The starting design is a 93-residue helical minibinder that rests its third and fifth helices against a bacterial ArsR family transcriptional regulator. All structures and statements about binding here come from computation, not experiment.

Target sequence: MDAAASALRALADPSRRRILTVVRDRPVAVGDIAEQVGMSQQAVSHHLRVLRDSGLVTEQRDRTRHLYVVRTDGLSAVREYLDDFWPAHLRALKSAAEASRG

Starting design: SAEMVEALEELMRELGLEDVVSEEELEAAKEDPIEFFFALVRVISKMDVDPETMRRYADKFLEKLKPIMDPEDYENLKKFVFKFLEAEIKRAQ

A model of the two together, with the target as the first chain:
Amino acid sequence: MDAAASALRALADPSRRRILTVVRDRPVAVGDIAEQVGMSQQAVSHHLRVLRDSGLVTEQRDRTRHLYVVRTDGLSAVREYLDDFWPAHLRALKSAAEASRG
Amino acid sequence: SAEMVEALEELMRELGLEDVVSEEELEAAKEDPIEFFFALVRVISKMDVDPETMRRYADKFLEKLKPIMDPEDYENLKKFVFKFLEAEIKRAQ
């Protein structure tokens, strides 16, 4: 199975990309994810399963809660796959479209 | 761009995949190349025809983009499209 292709299929859904943004910097519980993205907990749980199976998120246990966070190695693998097609300067320019890049 | 999204919409119509990408996603794709890229990935992942037909439709789609894209960006997209398409063909087997 091509891991990068599987992750790209998972990322093709805008809801899953919004979920990734929520869990990018810190672990977050399903209920809080659902509230932030405006989806039911059932829908978020389904998306998290797809993201986990594609290697993009991992589950952490905090006492009695299940938290989800981006797998940095999973996201890095997708970025490396794409860098072969879009040179880093083109993608960096897109990411740095904020005004601070003067 | 709107022209690139029009090409994608035509690909979707030819394949009977009009409902695979929502109108909201297509509007975002007009202004955001990343949104366009992921919409294209979804359409390719949903193609359900023989490999020869998949390749022919990909060629046709790319021919529509060639005159409206920067040449370097076009060549990179073409390489990606066929690499991803071949991975999807192998997955289906």

Binder Phe37, Phe38, Val41 and Phe80 cover a hydrophobic surface that includes target Leu8, Leu11, Ala12, Leu82, Phe85 and Trp86. Binder Glu35 and Glu88 form salt bridges with target Arg17 and Arg9, respectively. Each mutant derives from the working design, the best so far, and all replacements are in the binder.

The first mutant combines p.Arg42His in helix 3, where arginine contacts target Ala12 and Asp13, with p.Lys79Glu in helix 5, where lysine lies against target Phe85. Predicted binding is reduced. His42 keeps only Ala12, while Glu79 still meets Phe85. Either the smaller contact or the shift in charge could be responsible.

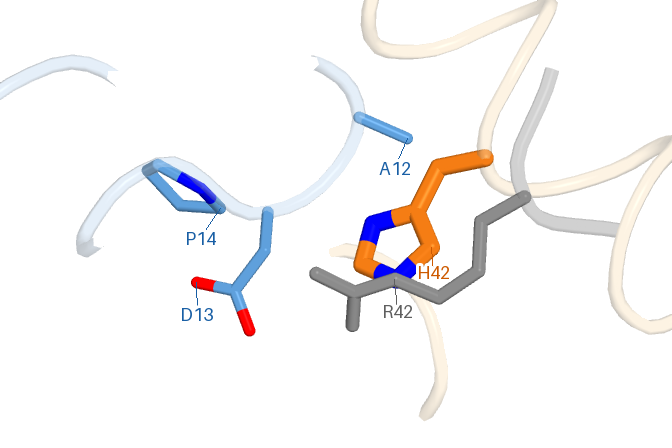
Replacement p.Arg42His beside target Ala12, Asp13 and Pro14, with the old side chain gray, the new one orange and target residues blue. The close-ups each come from a single predicted structure, whose polar contacts are dashed; some don't hold up in repeat predictions, and the text doesn't count them.

Next, p.Glu72Gly alters a position without stable target contact, and p.Glu88Leu replaces the partner of target Arg9. The pair is expected to reduce affinity greatly. Leu88 only grazes Arg9, and binder Arg91 stops packing there too. The lost salt bridge is the likely cause.

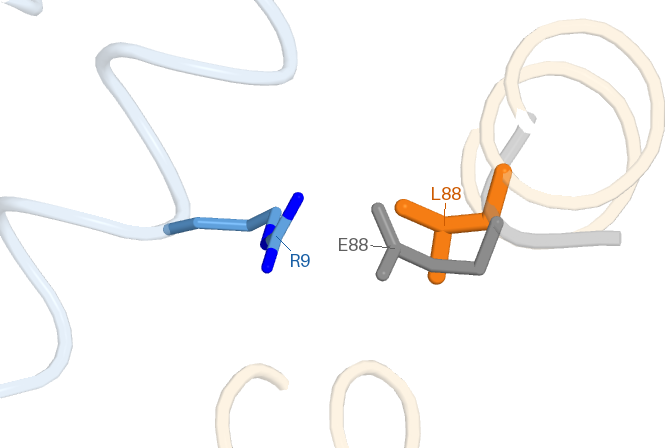
Replacement p.Glu88Leu beside target Arg9.

Replacements p.Arg42Leu, p.Asn76Gln and p.Ala87Val come together. Arg42 meets target Ala12 and Asp13, Asn76 hydrogen-bonds to the target Phe85 backbone, and Ala87 brushes target Asp2 and Ala5. Predicted binding is reduced. Val87 settles against Ala5, but the hydrogen bond and Asp13 contact disappear, and binder positions 76 and 80 leave target Trp86. These losses may outweigh the added packing.

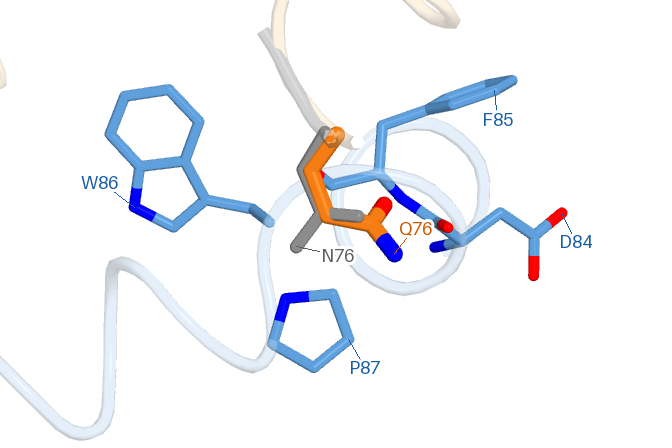
Replacement p.Asn76Gln beside target Asp84, Phe85, Trp86 and Pro87.

With p.Glu25Gln, p.Glu35Arg and p.Arg42Gln, the original contacts are to target Pro14, Arg17, and Ala12 with Asp13, respectively. Predicted binding is essentially unchanged, and the working design stays. Gln25 retains Pro14, Arg35 sits near the like-charged Arg17, and Gln42 keeps only Ala12. Neither the Arg17 salt bridge nor the Asp13 contact appears indispensable.

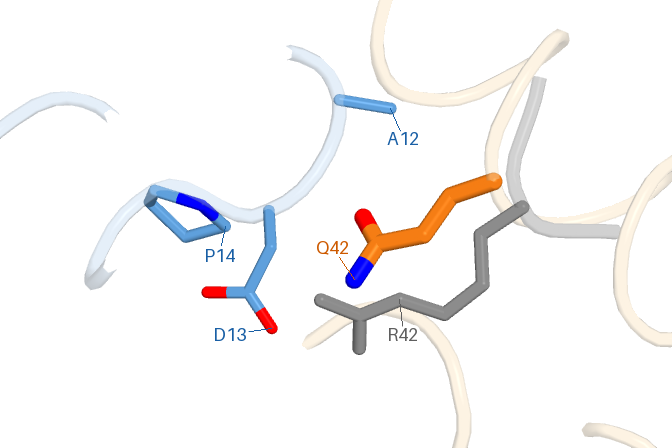
Replacement p.Arg42Gln beside target Ala12, Asp13 and Pro14.

Another mutant carries p.Phe38Met, p.Arg42Tyr and p.Phe84Trp. Phe38 covers target Leu11, Ala12 and Arg17, Arg42 adjoins it at Ala12, and Phe84 touches target Ala5. Predicted binding is sharply reduced. Tyr42 and Trp84 broaden their contacts, but Met38 trades Arg17 for target Leu8, which binder Phe37 loses. Added bulk may disturb the existing hydrophobic fit.

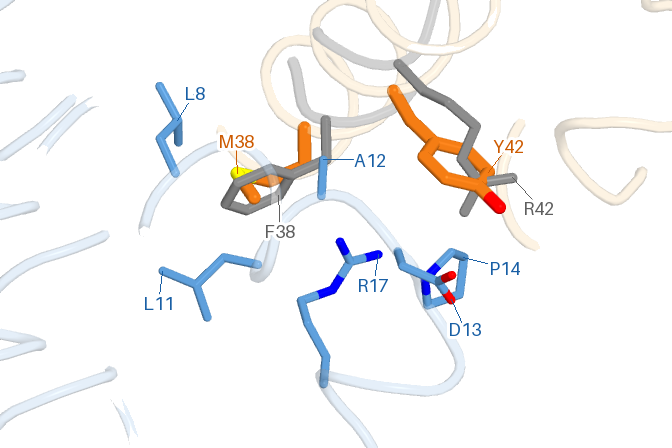
Replacements p.Phe38Met and p.Arg42Tyr near target Leu8, Leu11, Ala12 and Arg17.

In the mutant with p.Phe37Trp, p.Glu72Arg and p.Glu88Gln, Phe37 originally spans target Leu8, Leu82 and Trp86, Glu72 has no stable partner, and Glu88 pairs with target Arg9. The set is expected to reduce affinity substantially. Trp37 retains only Trp86, and Gln88 scarcely reaches Arg9. An oversized ring and a missing charge are both plausible causes.

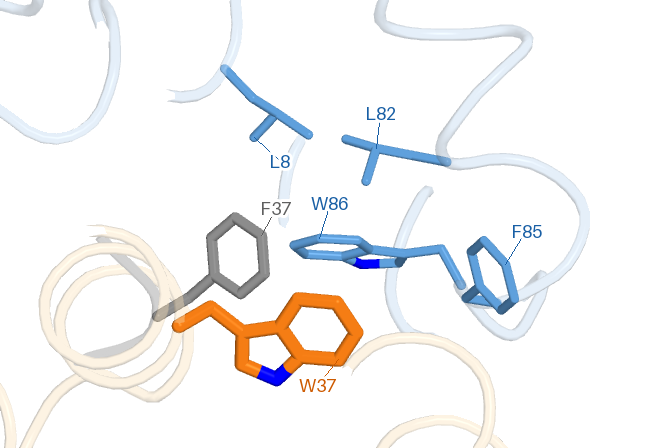
Replacement p.Phe37Trp among target Leu8, Leu82, Phe85 and Trp86.

Replacement p.Phe38Tyr, over target Leu11, Ala12 and Arg17, accompanies p.Glu88Phe and p.Arg91Lys, both at target Arg9. Predicted binding is greatly reduced. Tyr38 keeps the same neighbors, Lys91 stays near Arg9 without packing, and Phe88 touches Arg9 without pairing with its charge. Leucine, glutamine and phenylalanine at position 88 all accompany large losses, implicating the carboxylate, although none is tested alone.

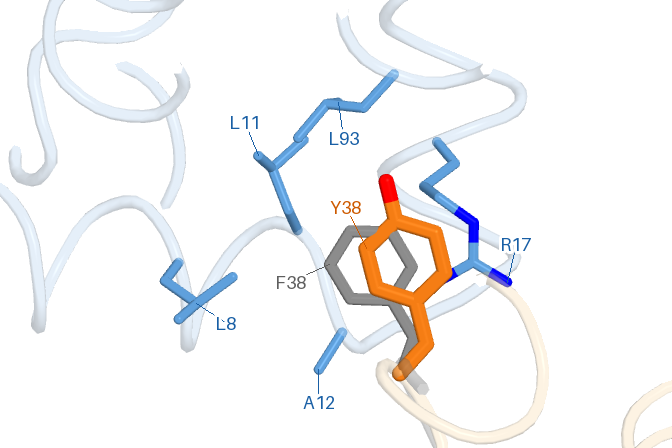
Replacement p.Phe38Tyr near target Leu11, Ala12 and Arg17.

Replacements p.Pro33Asp and p.Asp59Glu, at positions lacking stable contacts, join p.Asn76Arg, where asparagine bonds to the target Phe85 backbone. Predicted binding is about unchanged, so none is kept. Asp33 reaches target His89, whereas Arg76 loses the hydrogen bond and, like binder Phe80, leaves target Trp86. Gain and loss may cancel.

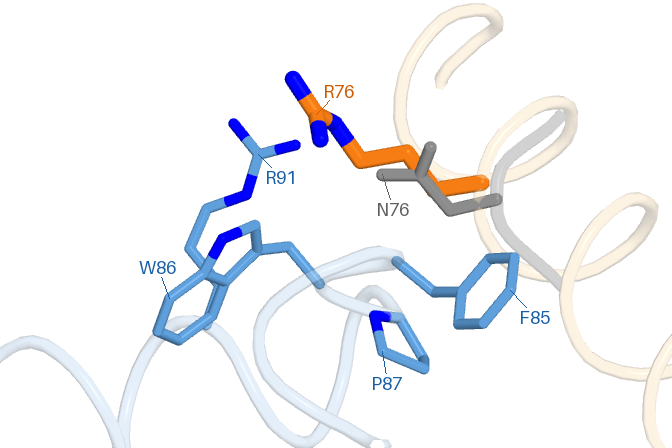
Replacement p.Asn76Arg near target Phe85, Trp86 and Pro87.

The pair p.Arg42Tyr and p.Lys79Leu replaces the arginine at target Ala12 and Asp13 and the lysine at target Phe85. It is expected to reduce affinity. Tyr42 retains Ala12 and Leu79 retains Phe85, so the contacts offer little explanation.

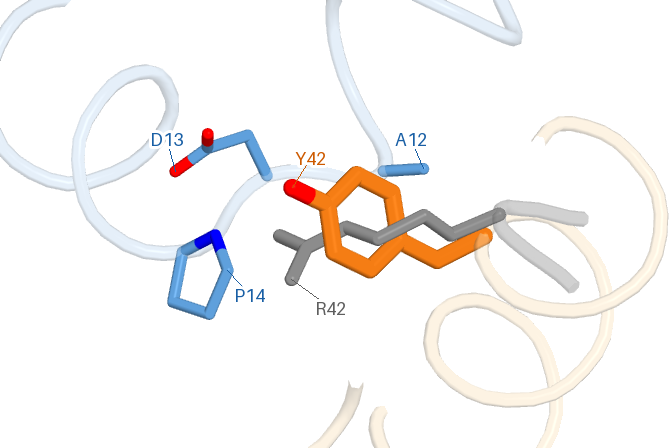
Replacement p.Arg42Tyr beside target Ala12, Asp13 and Pro14.

Next come p.Arg42His, p.Phe80Tyr and p.Ala87Thr. Phe80 nestles among target Leu8, Tyr81, Phe85 and Trp86, while Arg42 meets target Ala12 and Asp13, and Ala87 skims target Asp2 and Ala5. Predicted binding is greatly reduced, and the binder cannot be placed reliably. Burying a hydroxyl at position 80 could be costly, but this remains conjecture.

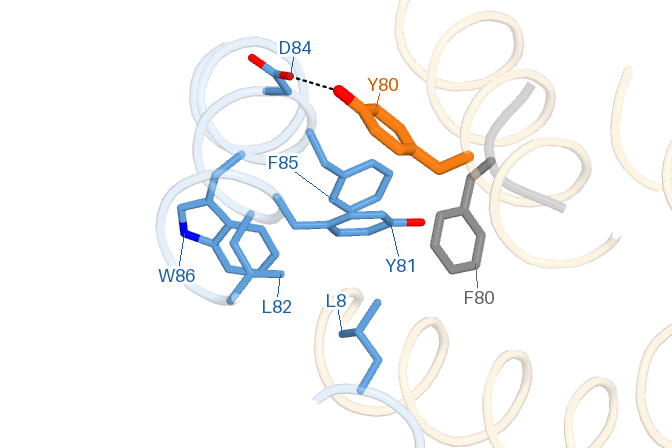
Replacement p.Phe80Tyr among target Leu8, Tyr81, Phe85 and Trp86.

Of the positions altered by p.Pro33Glu, p.Ile34Met and p.Lys90Arg, only Ile34 has a stable contact, with target Lys94. Predicted binding is improved, and this mutant becomes the working design. Glu33 hydrogen-bonds to target His89, Met34 lies along target His89, Ala92 and Leu93, and Arg90 forms a salt bridge with target Asp2. Together they probably help by extending the interface at its edges.

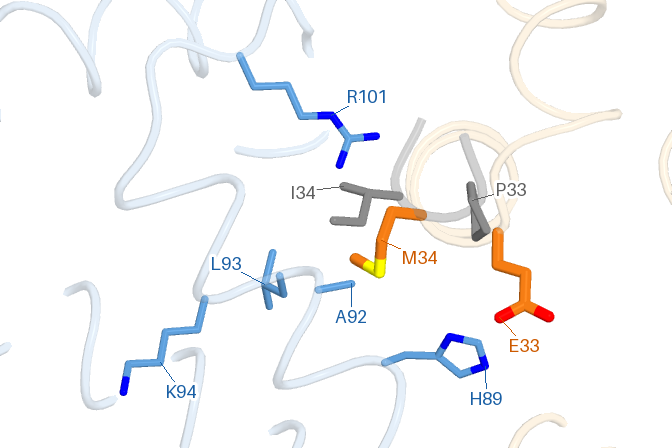
Replacements p.Ile34Met and p.Pro33Glu near target His89, Ala92, Leu93 and Lys94.

Replacements p.Asn76Tyr and p.Arg90Ile alter an asparagine that now only brushes target Phe85 and the arginine paired with target Asp2. They are expected to reduce affinity. Tyr76 contacts target Phe85, Trp86 and Pro87, and binder Asp73 bonds to target His89, but Ile90 finds no partner. Losing the salt bridge may outweigh those gains.

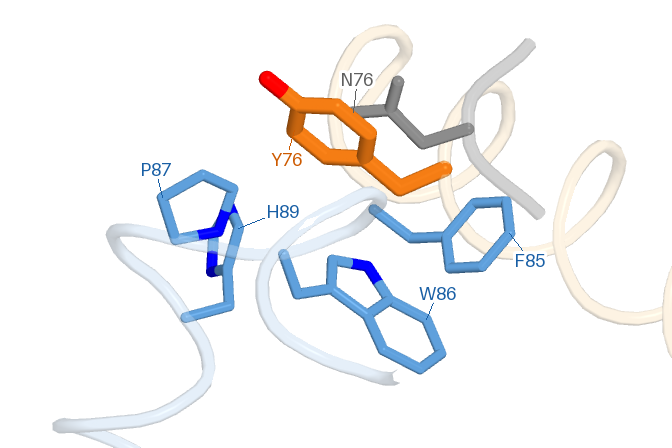
Replacement p.Asn76Tyr beside target Phe85, Trp86, Pro87 and His89.

The set p.Glu25Gly, p.Glu35Phe and p.Lys83Asn changes residues touching target Pro14, Arg17, and Tyr81 with Phe85, respectively. Predicted binding is sharply reduced. No dependable model of the complex emerges, so new contacts are unknown. Glycine and asparagine favor helices poorly and might destabilize the binder.

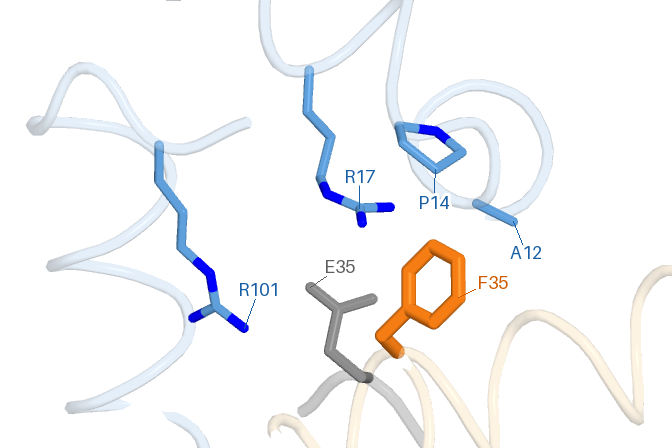
Replacement p.Glu35Phe, superimposed on the earlier design's pose, near target Ala12, Pro14 and Arg17.

Within helix 3, p.Phe37Tyr and p.Phe38Val alter the rings covering target Leu82 and Leu11 and their neighbors, while p.Arg42His replaces an arginine now grazing target Ala12 through Pro14. Predicted binding is greatly reduced. His42 bonds to the Ala12 backbone, but Tyr37 hardly engages the target and Val38 keeps only Ala12. Lost hydrophobic packing probably dominates.

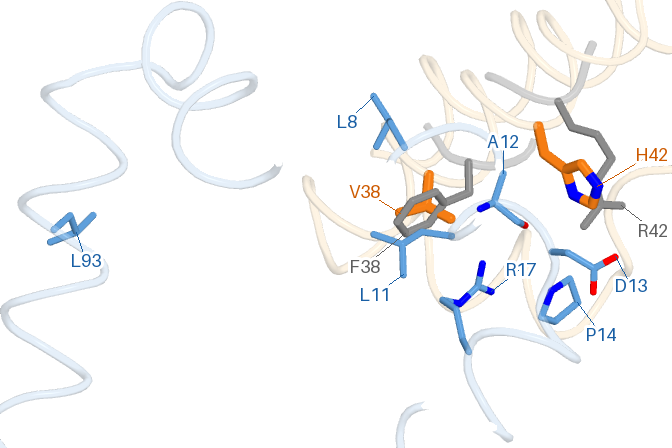
Replacements p.Phe38Val and p.Arg42His near target Leu11, Ala12, Asp13 and Arg17.

Another mutant joins p.Met34Leu, p.Phe37Tyr and p.Arg42Tyr. Met34 lies along target His89, Ala92 and Leu93, Phe37 spans target Leu8, Leu82 and Trp86, and Arg42 makes only glancing contact. The combination is expected to reduce affinity greatly. Tyr42 hydrogen-bonds to target Asp13, but Leu34 loses methionine's contacts and Tyr37 keeps only Trp86. A polar gain again seems insufficient to offset poorer packing.

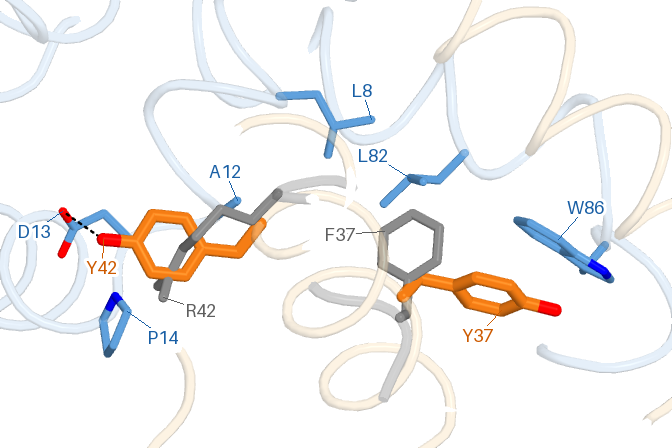
Replacements p.Arg42Tyr and p.Phe37Tyr near target Leu8, Asp13, Leu82 and Trp86.

With p.Phe38Met and p.Arg42Glu, the ring against target Leu11, Ala12, Arg17 and Leu93 is replaced along with the loosely engaged arginine. Predicted binding is reduced. Met38 keeps Leu11 and Arg17, Glu42 meets target Ala12 and Pro14, and binder Glu35 loses its salt bridge. Methionine may cover this surface less well, and glutamate may be unfavorable near target Asp13.

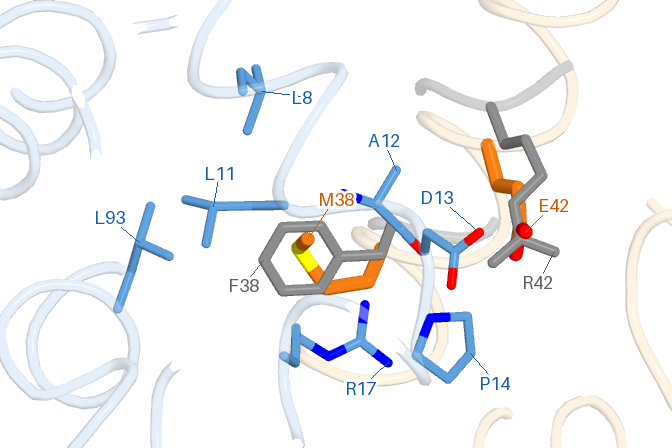
Replacements p.Phe38Met and p.Arg42Glu near target Leu11, Ala12, Asp13 and Arg17.

Replacement p.Phe37Leu, at target Leu8, Leu82 and Trp86, is paired with p.Asp70Glu, in a loop without stable target contact. The pair is expected to enhance affinity, and both enter the working design. Leu37 keeps only Leu82, binder Phe38 picks up Leu8, and Glu70 remains unengaged. Leucine may fit where the larger tryptophan and tyrosine, which both lose Leu82, do not.

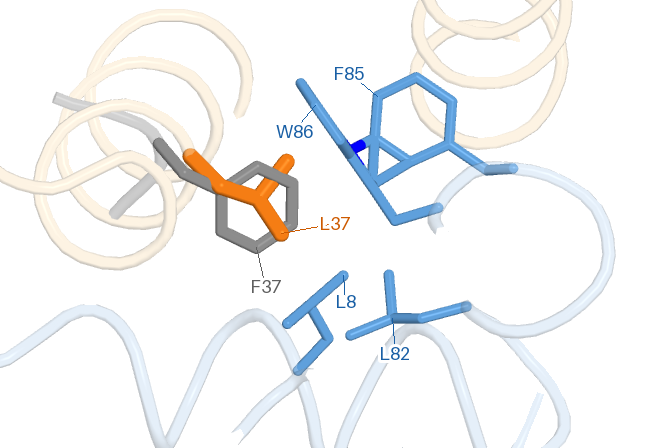
Replacement p.Phe37Leu among target Leu8, Leu82, Phe85 and Trp86.

The next mutant carries p.Arg42Gln, p.Thr53Gly and p.Leu77Met. Arg42 now touches target Ala12 and forms a salt bridge with target Asp13, Thr53 has no stable partner, and Leu77 meets target Trp86. Predicted binding is improved, and all three are kept. Gln42 exchanges the salt bridge for a hydrogen bond to the Ala12 backbone, Met77 stays on Trp86, and Gly53 remains unengaged. The new bond may help, but its contribution is not isolated, and the earlier Gln42 mutant shows no net gain.

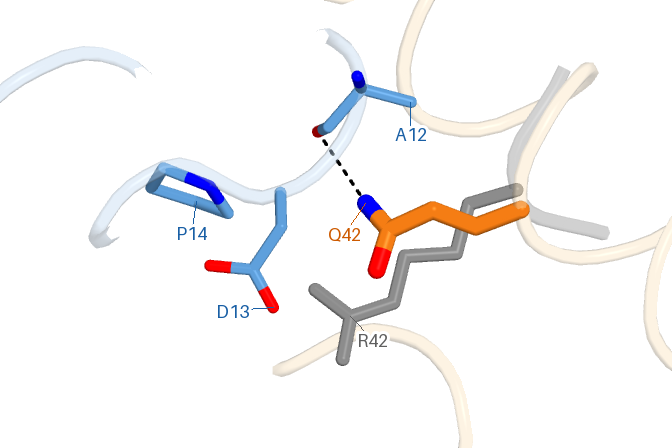
Replacement p.Arg42Gln beside target Ala12, Asp13 and Pro14.

This mutant is the best design overall, with a confidently modelled interface and greatly improved predicted binding relative to the start. It carries p.Pro33Glu, p.Ile34Met, p.Phe37Leu, p.Arg42Gln, p.Thr53Gly, p.Asp70Glu, p.Leu77Met and p.Lys90Arg. In its model, Met34 rests on target Leu90, and Leu37 reaches both target Leu82 and Trp86.

Final design: SAEMVEALEELMRELGLEDVVSEEELEAAKEDEMEFLFALVQVISKMDVDPEGMRRYADKFLEKLKPIMEPEDYENMKKFVFKFLEAEIRRAQ

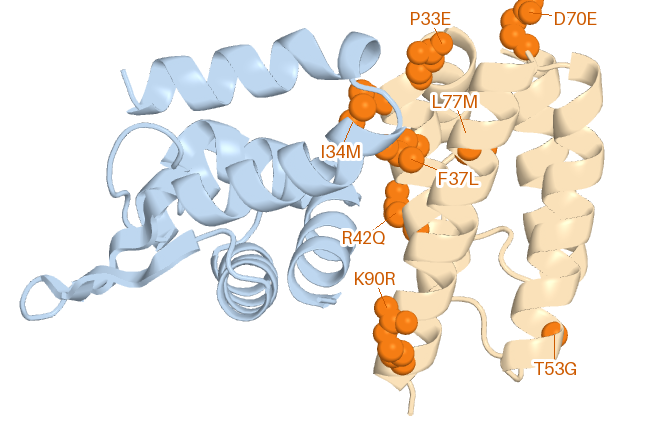
The final complex, with the target pale blue, the binder pale orange and side chains that differ from the start as orange spheres.

Although grouped replacements leave individual preferences uncertain, the predictions favor a closely fitted hydrophobic center: binder Leu37 against target Leu82, Phe38 over target Leu8, Leu11 and Ala12, and Phe80 among target Tyr81, Phe85 and Trp86. Around it, they favor binder Glu88 opposite target Arg9, Arg90 opposite target Asp2, and Glu33 with Met34 near target His89 and Leu90. Glutamine suits binder position 42, where it can bond to the target backbone. The predictions disfavor larger or hydroxyl-bearing rings at binder positions 37 and 80, replacing Phe38, removing the charge at 88, and buying a peripheral hydrogen bond at the expense of central packing.